Designing a minibinder for a YkgJ family cysteine cluster protein

A tyrosine on a loop marks the binding site of this target, a YkgJ family cysteine cluster protein from Methanomicrobiales. Two helices of a 79-residue minibinder meet at that ring.

Target sequence: MCEPVPGASCNARRWRFTPFECQQCGECCSVIGQVLFISRDCGDGRYILTNRYTGEKTLVEVAPDQAALFGDRTTTERYPEACPFLRFRREDEKAFCAVHLTRPDMCRDFGCWRLLILKPDGSRAGRVMGRSHFCPDDADLARIWEDQVRDIEEPGDESWIRTVTSLLTLAGYIVRQ

Starting binder: NEVIDDLEDLMDDLYEKIMKKSKKNPLRVYLLLFEFRYIVKKAKENLEDDDDDDDDDKRVVRTAMAVFDDLLELFKEVF

Predicted complex (target, then binder):
């Protein structure tokens, strides 16, 4: 005996879920070890992860479905400054956080892009980090940025975002905030 | 409150200068700036619950300055 919840729940989810969409590239987690480190191995897949600056301690737990991947130590050897829980899946190099469900508040709040720029097929074409630091993955996007975007001057952030979004949308990209 | 706002402005200005000049480790710079903003965010949440904030302000400033010092070291590595 249930009726579909009116569009309020779906609209509320979309409204509330315009949050940061991690692309699982692993780039920021590969250097976050400069902030986060394991201060205690508590056993049974549990650890204390400590923020070197604030001293904040978080009890984290390796998720059962990540236990096998967590056992692969090649990520730690390849990225010595990485978070100790970062792992790359071998078949597609997709990055996973072995403690995602219990991760620190810092990681829950983190976002590495201000604008996410996607191709029509949904793959990442690039991003803007911070105020205006452009990170292209796509050669066509890099040309558009150099030719049309880099020198745009706008009086404020909202105007700049609107102008850039319009320009990239006309070029065929999907731009997310 | 005023001290924290001033620190945010300083860090934003420094971020822009570093990111425009740096070709190396842009994610390390971005991460340290995010950590600074995270510290400030948590401090502001605590201030809403406490009228006496002098010691909290000093602790936030010391912690934020530690991040700032590490940003300066990272910036020196670019030269």

All structures here are models, and every effect on binding is a computed estimate that no experiment has tested. The binder's second helix lies across the site, flanked by its first and third. Each candidate edits the binder and is compared with the baseline, the best design so far.

Binder Tyr30 rests on target Phe110, Cys112 and Met129 and hydrogen-bonds to the Gly111 backbone, while binder Lys41 pairs with target Asp109. What does Tyr30Arg + Lys41Gln do?

Result: The pair is predicted to diminish binding. No reliable pose emerges, so new contacts are unknown. Losing the ring, the salt bridge or both may be responsible.

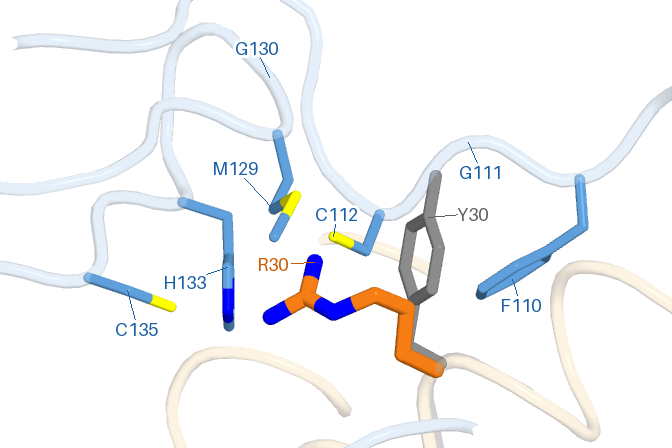
Tyr30Arg near target Phe110, Gly111, Cys112 and Met129, with the old side chain gray, the new one orange and target residues blue. These views use one predicted model apiece and draw its polar contacts as dashes; a bond that most other predictions lack is treated as absent in the text.

Binder Tyr38 hydrogen-bonds to target Glu56 and lies against Asp105 and Met106. How does Tyr38Trp + Lys41Arg fare, with Lys41 again bridging to target Asp109?

Result: Predicted binding diminishes sharply, and the binder's placement is uncertain. Arginine keeps the charge, but tryptophan lacks the hydroxyl, and either larger side chain might fit poorly.

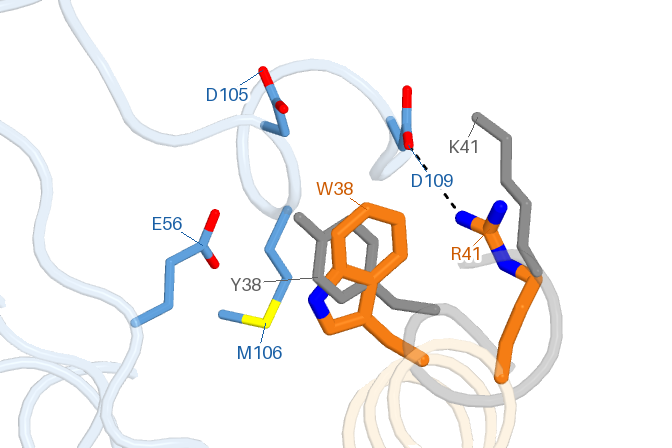
Tyr38Trp + Lys41Arg beside target Glu56, Asp105, Met106 and Asp109.

On the third helix, binder Thr63 touches target Tyr53 and Thr54, while binder Lys76 has no steady partner. What follows from Thr63Glu + Lys76Glu?

Result: These edits are predicted to boost binding and enter the baseline. Glu63 touches only Thr54, and Glu76 stays clear of the target. The contacts do not explain the gain.

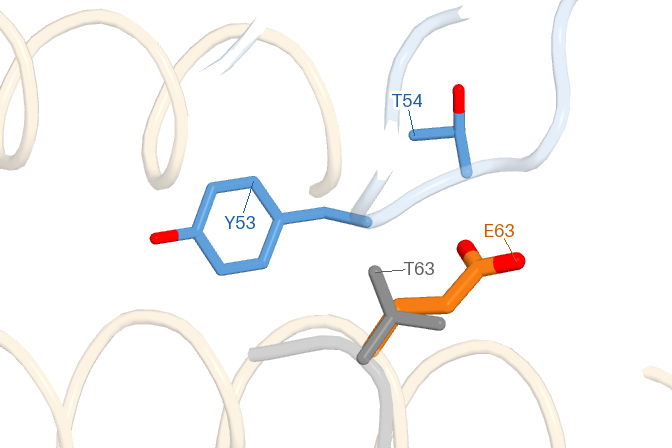
Thr63Glu by target Tyr53 and Thr54, with the old binder laid onto the new pose.

Binder Leu27 sits against target Glu27 and Met129, and binder Glu8 makes no lasting contact. What is the effect of Glu8Ala + Leu27Phe?

Result: The models predict diminished binding. Phe27 keeps both partners and adds target Cys28, Cys112 and Arg127, so touching more residues need not mean a better fit. The distant alanine could also contribute.

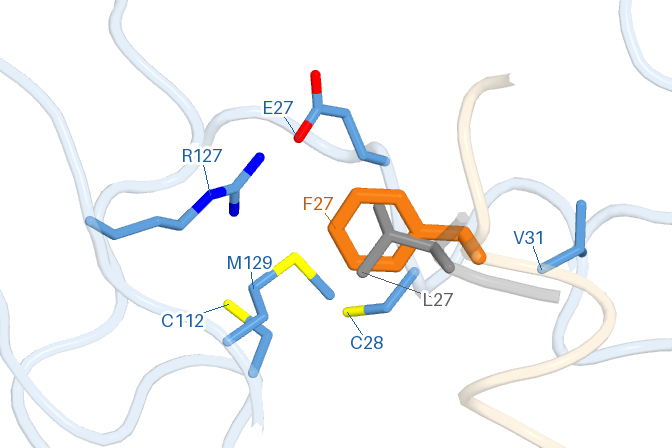
Leu27Phe among target Glu27, Cys28, Cys112, Arg127 and Met129.

In the baseline model, binder Arg37 lies near the like charge of target Arg131, and binder Val67 leans on target Tyr53. How does Arg37Glu + Val67Gln compare?

Result: This candidate is predicted to diminish binding greatly. Neither new residue holds a contact, the pose shifts, and the bridge from binder Lys41 to target Asp109 disappears. Losing nonpolar cover for Tyr53 may outweigh any relief from repulsion.

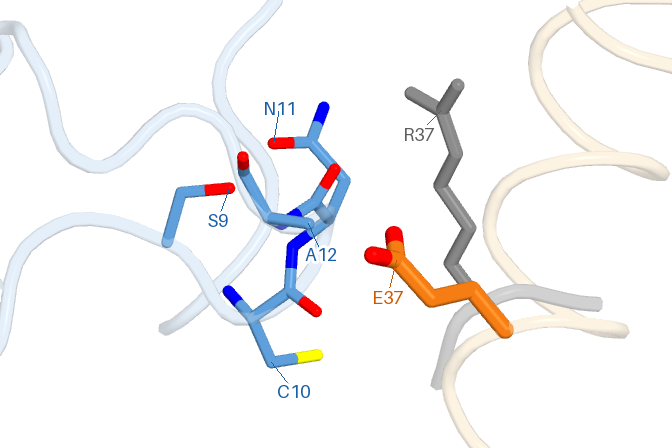
Arg37Glu with target Ser9, Cys10, Asn11 and Ala12.

Early in the second helix, binder Pro26 touches target His133, while binder Lys23 has no regular partner. What happens with Lys23Gln + Pro26Ala?

Result: A boost in binding is predicted, and both edits join the baseline. Gln23 hydrogen-bonds to His133, which Ala26 still touches. The new bond may help, as may alanine's preference for helices.

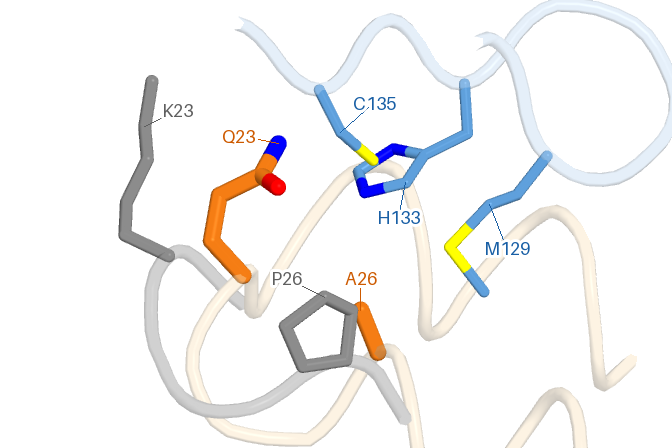
Lys23Gln + Pro26Ala near target Met129, His133 and Cys135.

Binder Glu35 hydrogen-bonds to target Asn51 and contacts Tyr53 and Met106. Binder Asp70 bridges to target Arg52 and hydrogen-bonds to Tyr53. Where does Glu35Phe + Asp70Leu lead?

Result: Binding is predicted to diminish steeply. The pose moves, Phe35 lies on target Val35 and Met106, and Leu70 only grazes Tyr53. Nonpolar side chains cannot replace the carboxylates' bonds, which probably help position the binder.

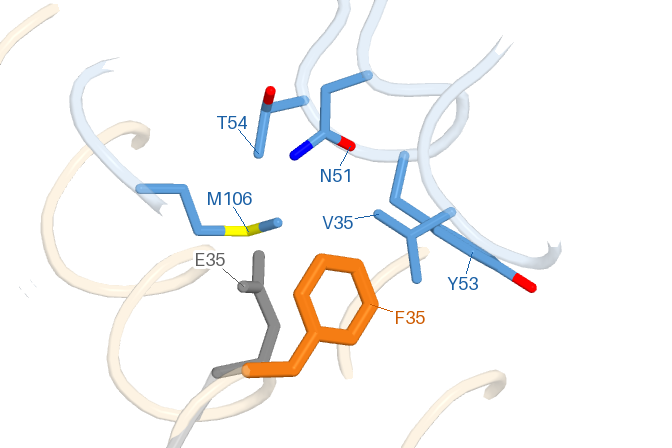
Glu35Phe among target Val35, Asn51, Tyr53, Thr54 and Met106.

Binder Glu63 now contacts target Tyr53 and Thr54, and binder Ala66 also meets Tyr53. What comes of Glu63Val + Ala66Trp?

Result: The prediction is for greatly diminished binding. Val63 keeps Tyr53 but loses Thr54, while Trp66 spreads over Arg52 and Tyr53. The large ring may crowd this loop, though removing the glutamate could matter too.

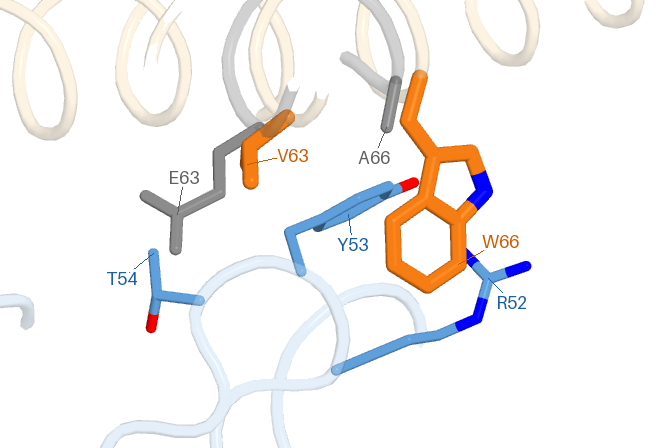
Glu63Val + Ala66Trp against target Arg52, Tyr53 and Thr54.

Binder Glu45 has no steady contact, whereas binder Asp70 bonds to target Arg52 and Tyr53. How does Glu45Ser + Asp70Glu perform?

Result: Together they are predicted to diminish binding. Ser45 remains unengaged, and Glu70 merely brushes both partners. Since its charge is unchanged, aspartate's shorter reach seems to suit this spot.

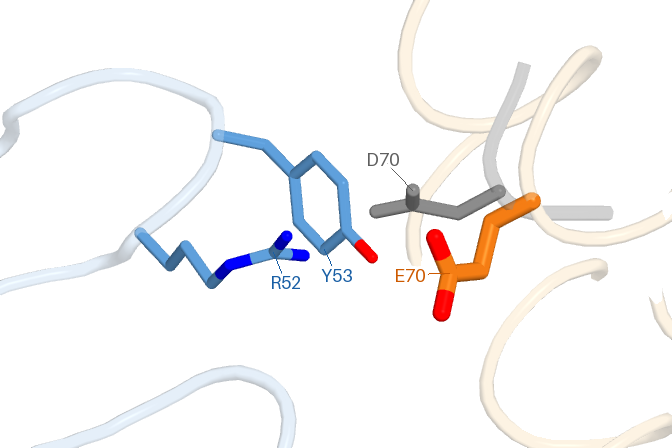
Asp70Glu beside target Arg52 and Tyr53.

Binder Leu31 nestles against target Val31, Ile32 and Val35, while binder Val29 makes no stable contact. What does Val29Ala + Leu31Val bring?

Result: Predicted binding gets a boost, and the pair is carried forward. Ala29 has no partner, and the binder's new Val31 meets target Ile32 and Phe110. Binder Met19 gains target Ser132 and binder Arg28 gains target Gln34, although binder Glu35 loses target Met106. Smaller side chains may let the helix settle more comfortably.

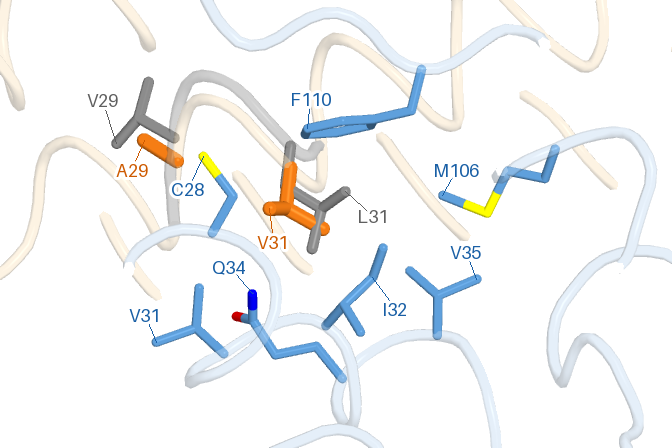
Val29Ala + Leu31Val near target Val31, Ile32, Val35 and Phe110.

Neither Asp56 in the binder's third helix nor its terminal Phe79 steadily touches the target. What about Asp56Glu + Phe79Gln?

Result: Predicted binding is essentially unchanged, so the baseline stands. Both replacements also stay off the interface, which likely explains the indifference.

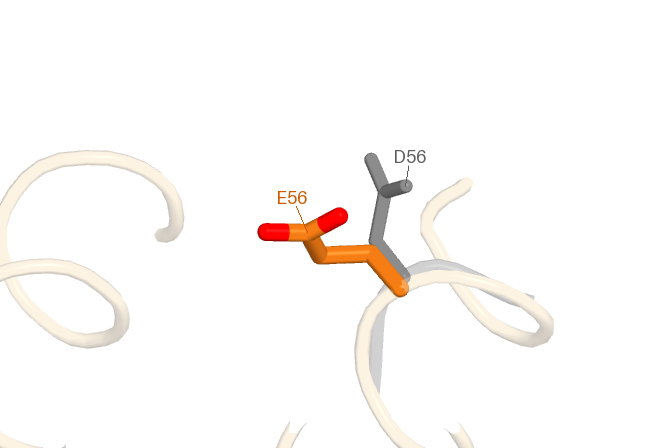
Asp56Glu, with no target residue near enough to draw.

Binder Lys44 lacks a steady partner, and binder Ala66 rests on target Tyr53. How does Lys44Arg + Ala66Val turn out?

Result: The models predict about the same binding, and neither edit is kept. Arg44 remains free and Val66 still meets Tyr53, suggesting room for a modest increase in size.

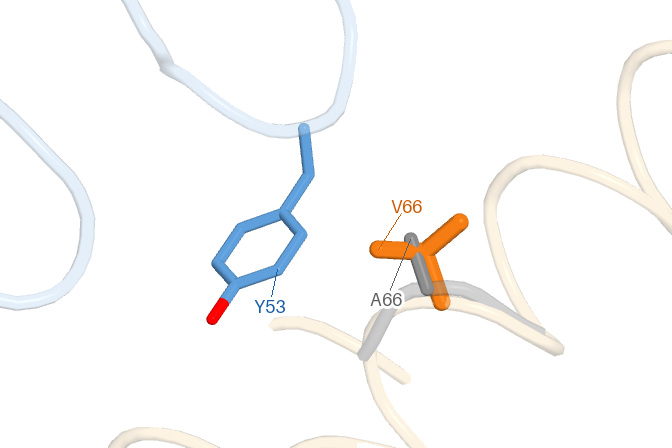
Ala66Val next to target Tyr53.

Binder Glu35 hydrogen-bonds to target Asn51 and lies on Val35 and Tyr53, while binder Ile39 covers target Thr54. What is the outcome of Glu35Asp + Ile39Val?

Result: Shortening both is predicted to diminish binding. Asp35 keeps Asn51 and Val35 but trades Tyr53 for Met106, and Val39 scarcely reaches Thr54. Contacts from the first helix to target Ser132 and His133 also lapse. Side-chain length appears to matter along this loop.

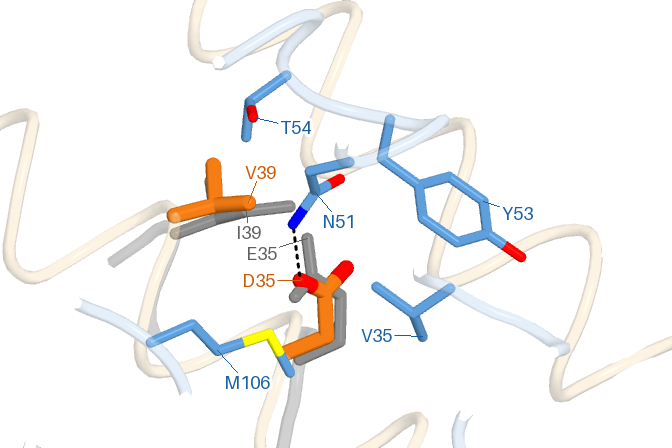
Glu35Asp + Ile39Val by target Val35, Asn51, Tyr53, Thr54 and Met106.

Binder Val31 contacts target Ile32 and Phe110, and binder Glu63 contacts target Thr54. What does Val31Ala + Glu63Lys change?

Result: Diminished binding is predicted. Lys63 still meets Thr54, but Ala31 only skims its neighbors. Alanine probably underfills the nonpolar patch, although the charge reversal may share the cost.

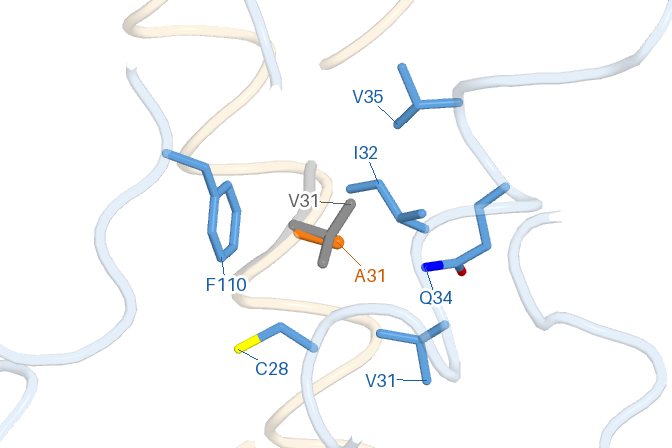
Val31Ala facing target Val31, Ile32, Gln34, Val35 and Phe110.

Binder Lys20 lightly touches target Ser132, and binder Leu27 lies on target Glu27 and Met129. How does Lys20Met + Leu27Glu fare?

Result: This combination is predicted to diminish binding. Met20 holds no contact. The new glutamate bridges to target Arg127 and touches Cys28 and Val31, but leaves Met129 and sits near the target's own Glu27. Repulsion and lost nonpolar contact plausibly outweigh the bridge.

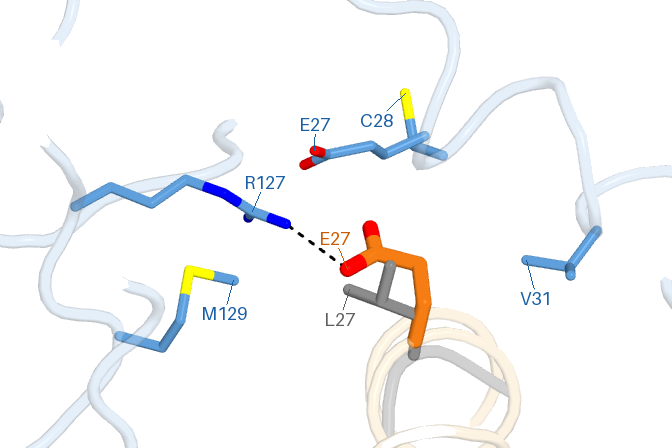
Leu27Glu among target Glu27, Cys28, Val31, Arg127 and Met129.

The best design is therefore Lys23Gln + Pro26Ala + Val29Ala + Leu31Val + Thr63Glu + Lys76Glu. It is predicted to boost binding greatly over the start, with a confidently modeled interface. The edits arrived in pairs, so none earns sole credit, and Gln23's hydrogen bond does not persist in the final model.

Final binder: NEVIDDLEDLMDDLYEKIMKKSQKNALRAYVLLFEFRYIVKKAKENLEDDDDDDDDDKRVVREAMAVFDDLLELFEEVF

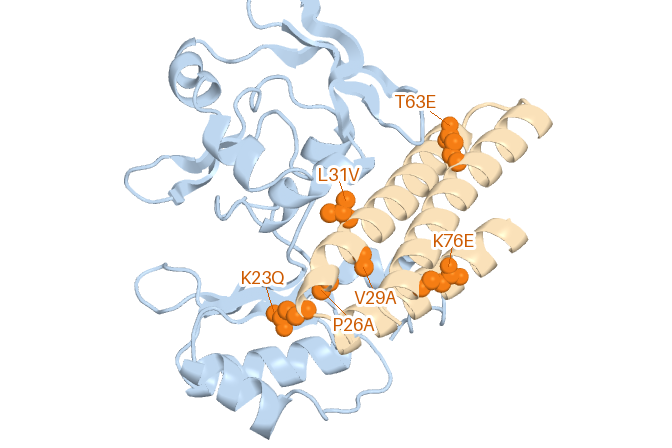
The final complex, with the target pale blue, the binder pale orange and side chains that differ from the start as orange spheres.

The predictions favor a second helix with a nonpolar core of well-matched size: Leu27 against target Met129, valine at 31 against target Ile32 and Phe110, and the rings of Tyr30 and the unvaried Phe34 on Phe110. Around that core, the models place binder Tyr38's hydroxyl at target Glu56, and positive binder residues 28, 41 and 42 at target Glu81, Asp109 and Asp105, respectively. Binder Tyr15 and Met19 cover target His133.

At target Tyr53, the predictions favor nonpolar Leu32 and Val67, alanine or valine at 66, and acids of particular lengths: glutamate at 35, which also bonds to target Asn51, and aspartate at 70. Binder Ile39 and Glu63 meet the neighboring Thr54. With the caution that every edit had a partner, the models argue against bulkier rings at binder positions 27, 38 and 66, an acid at 27, alanine at 31, a polar residue at 67, and giving up the polar bonds at 30, 35, 41 and 70.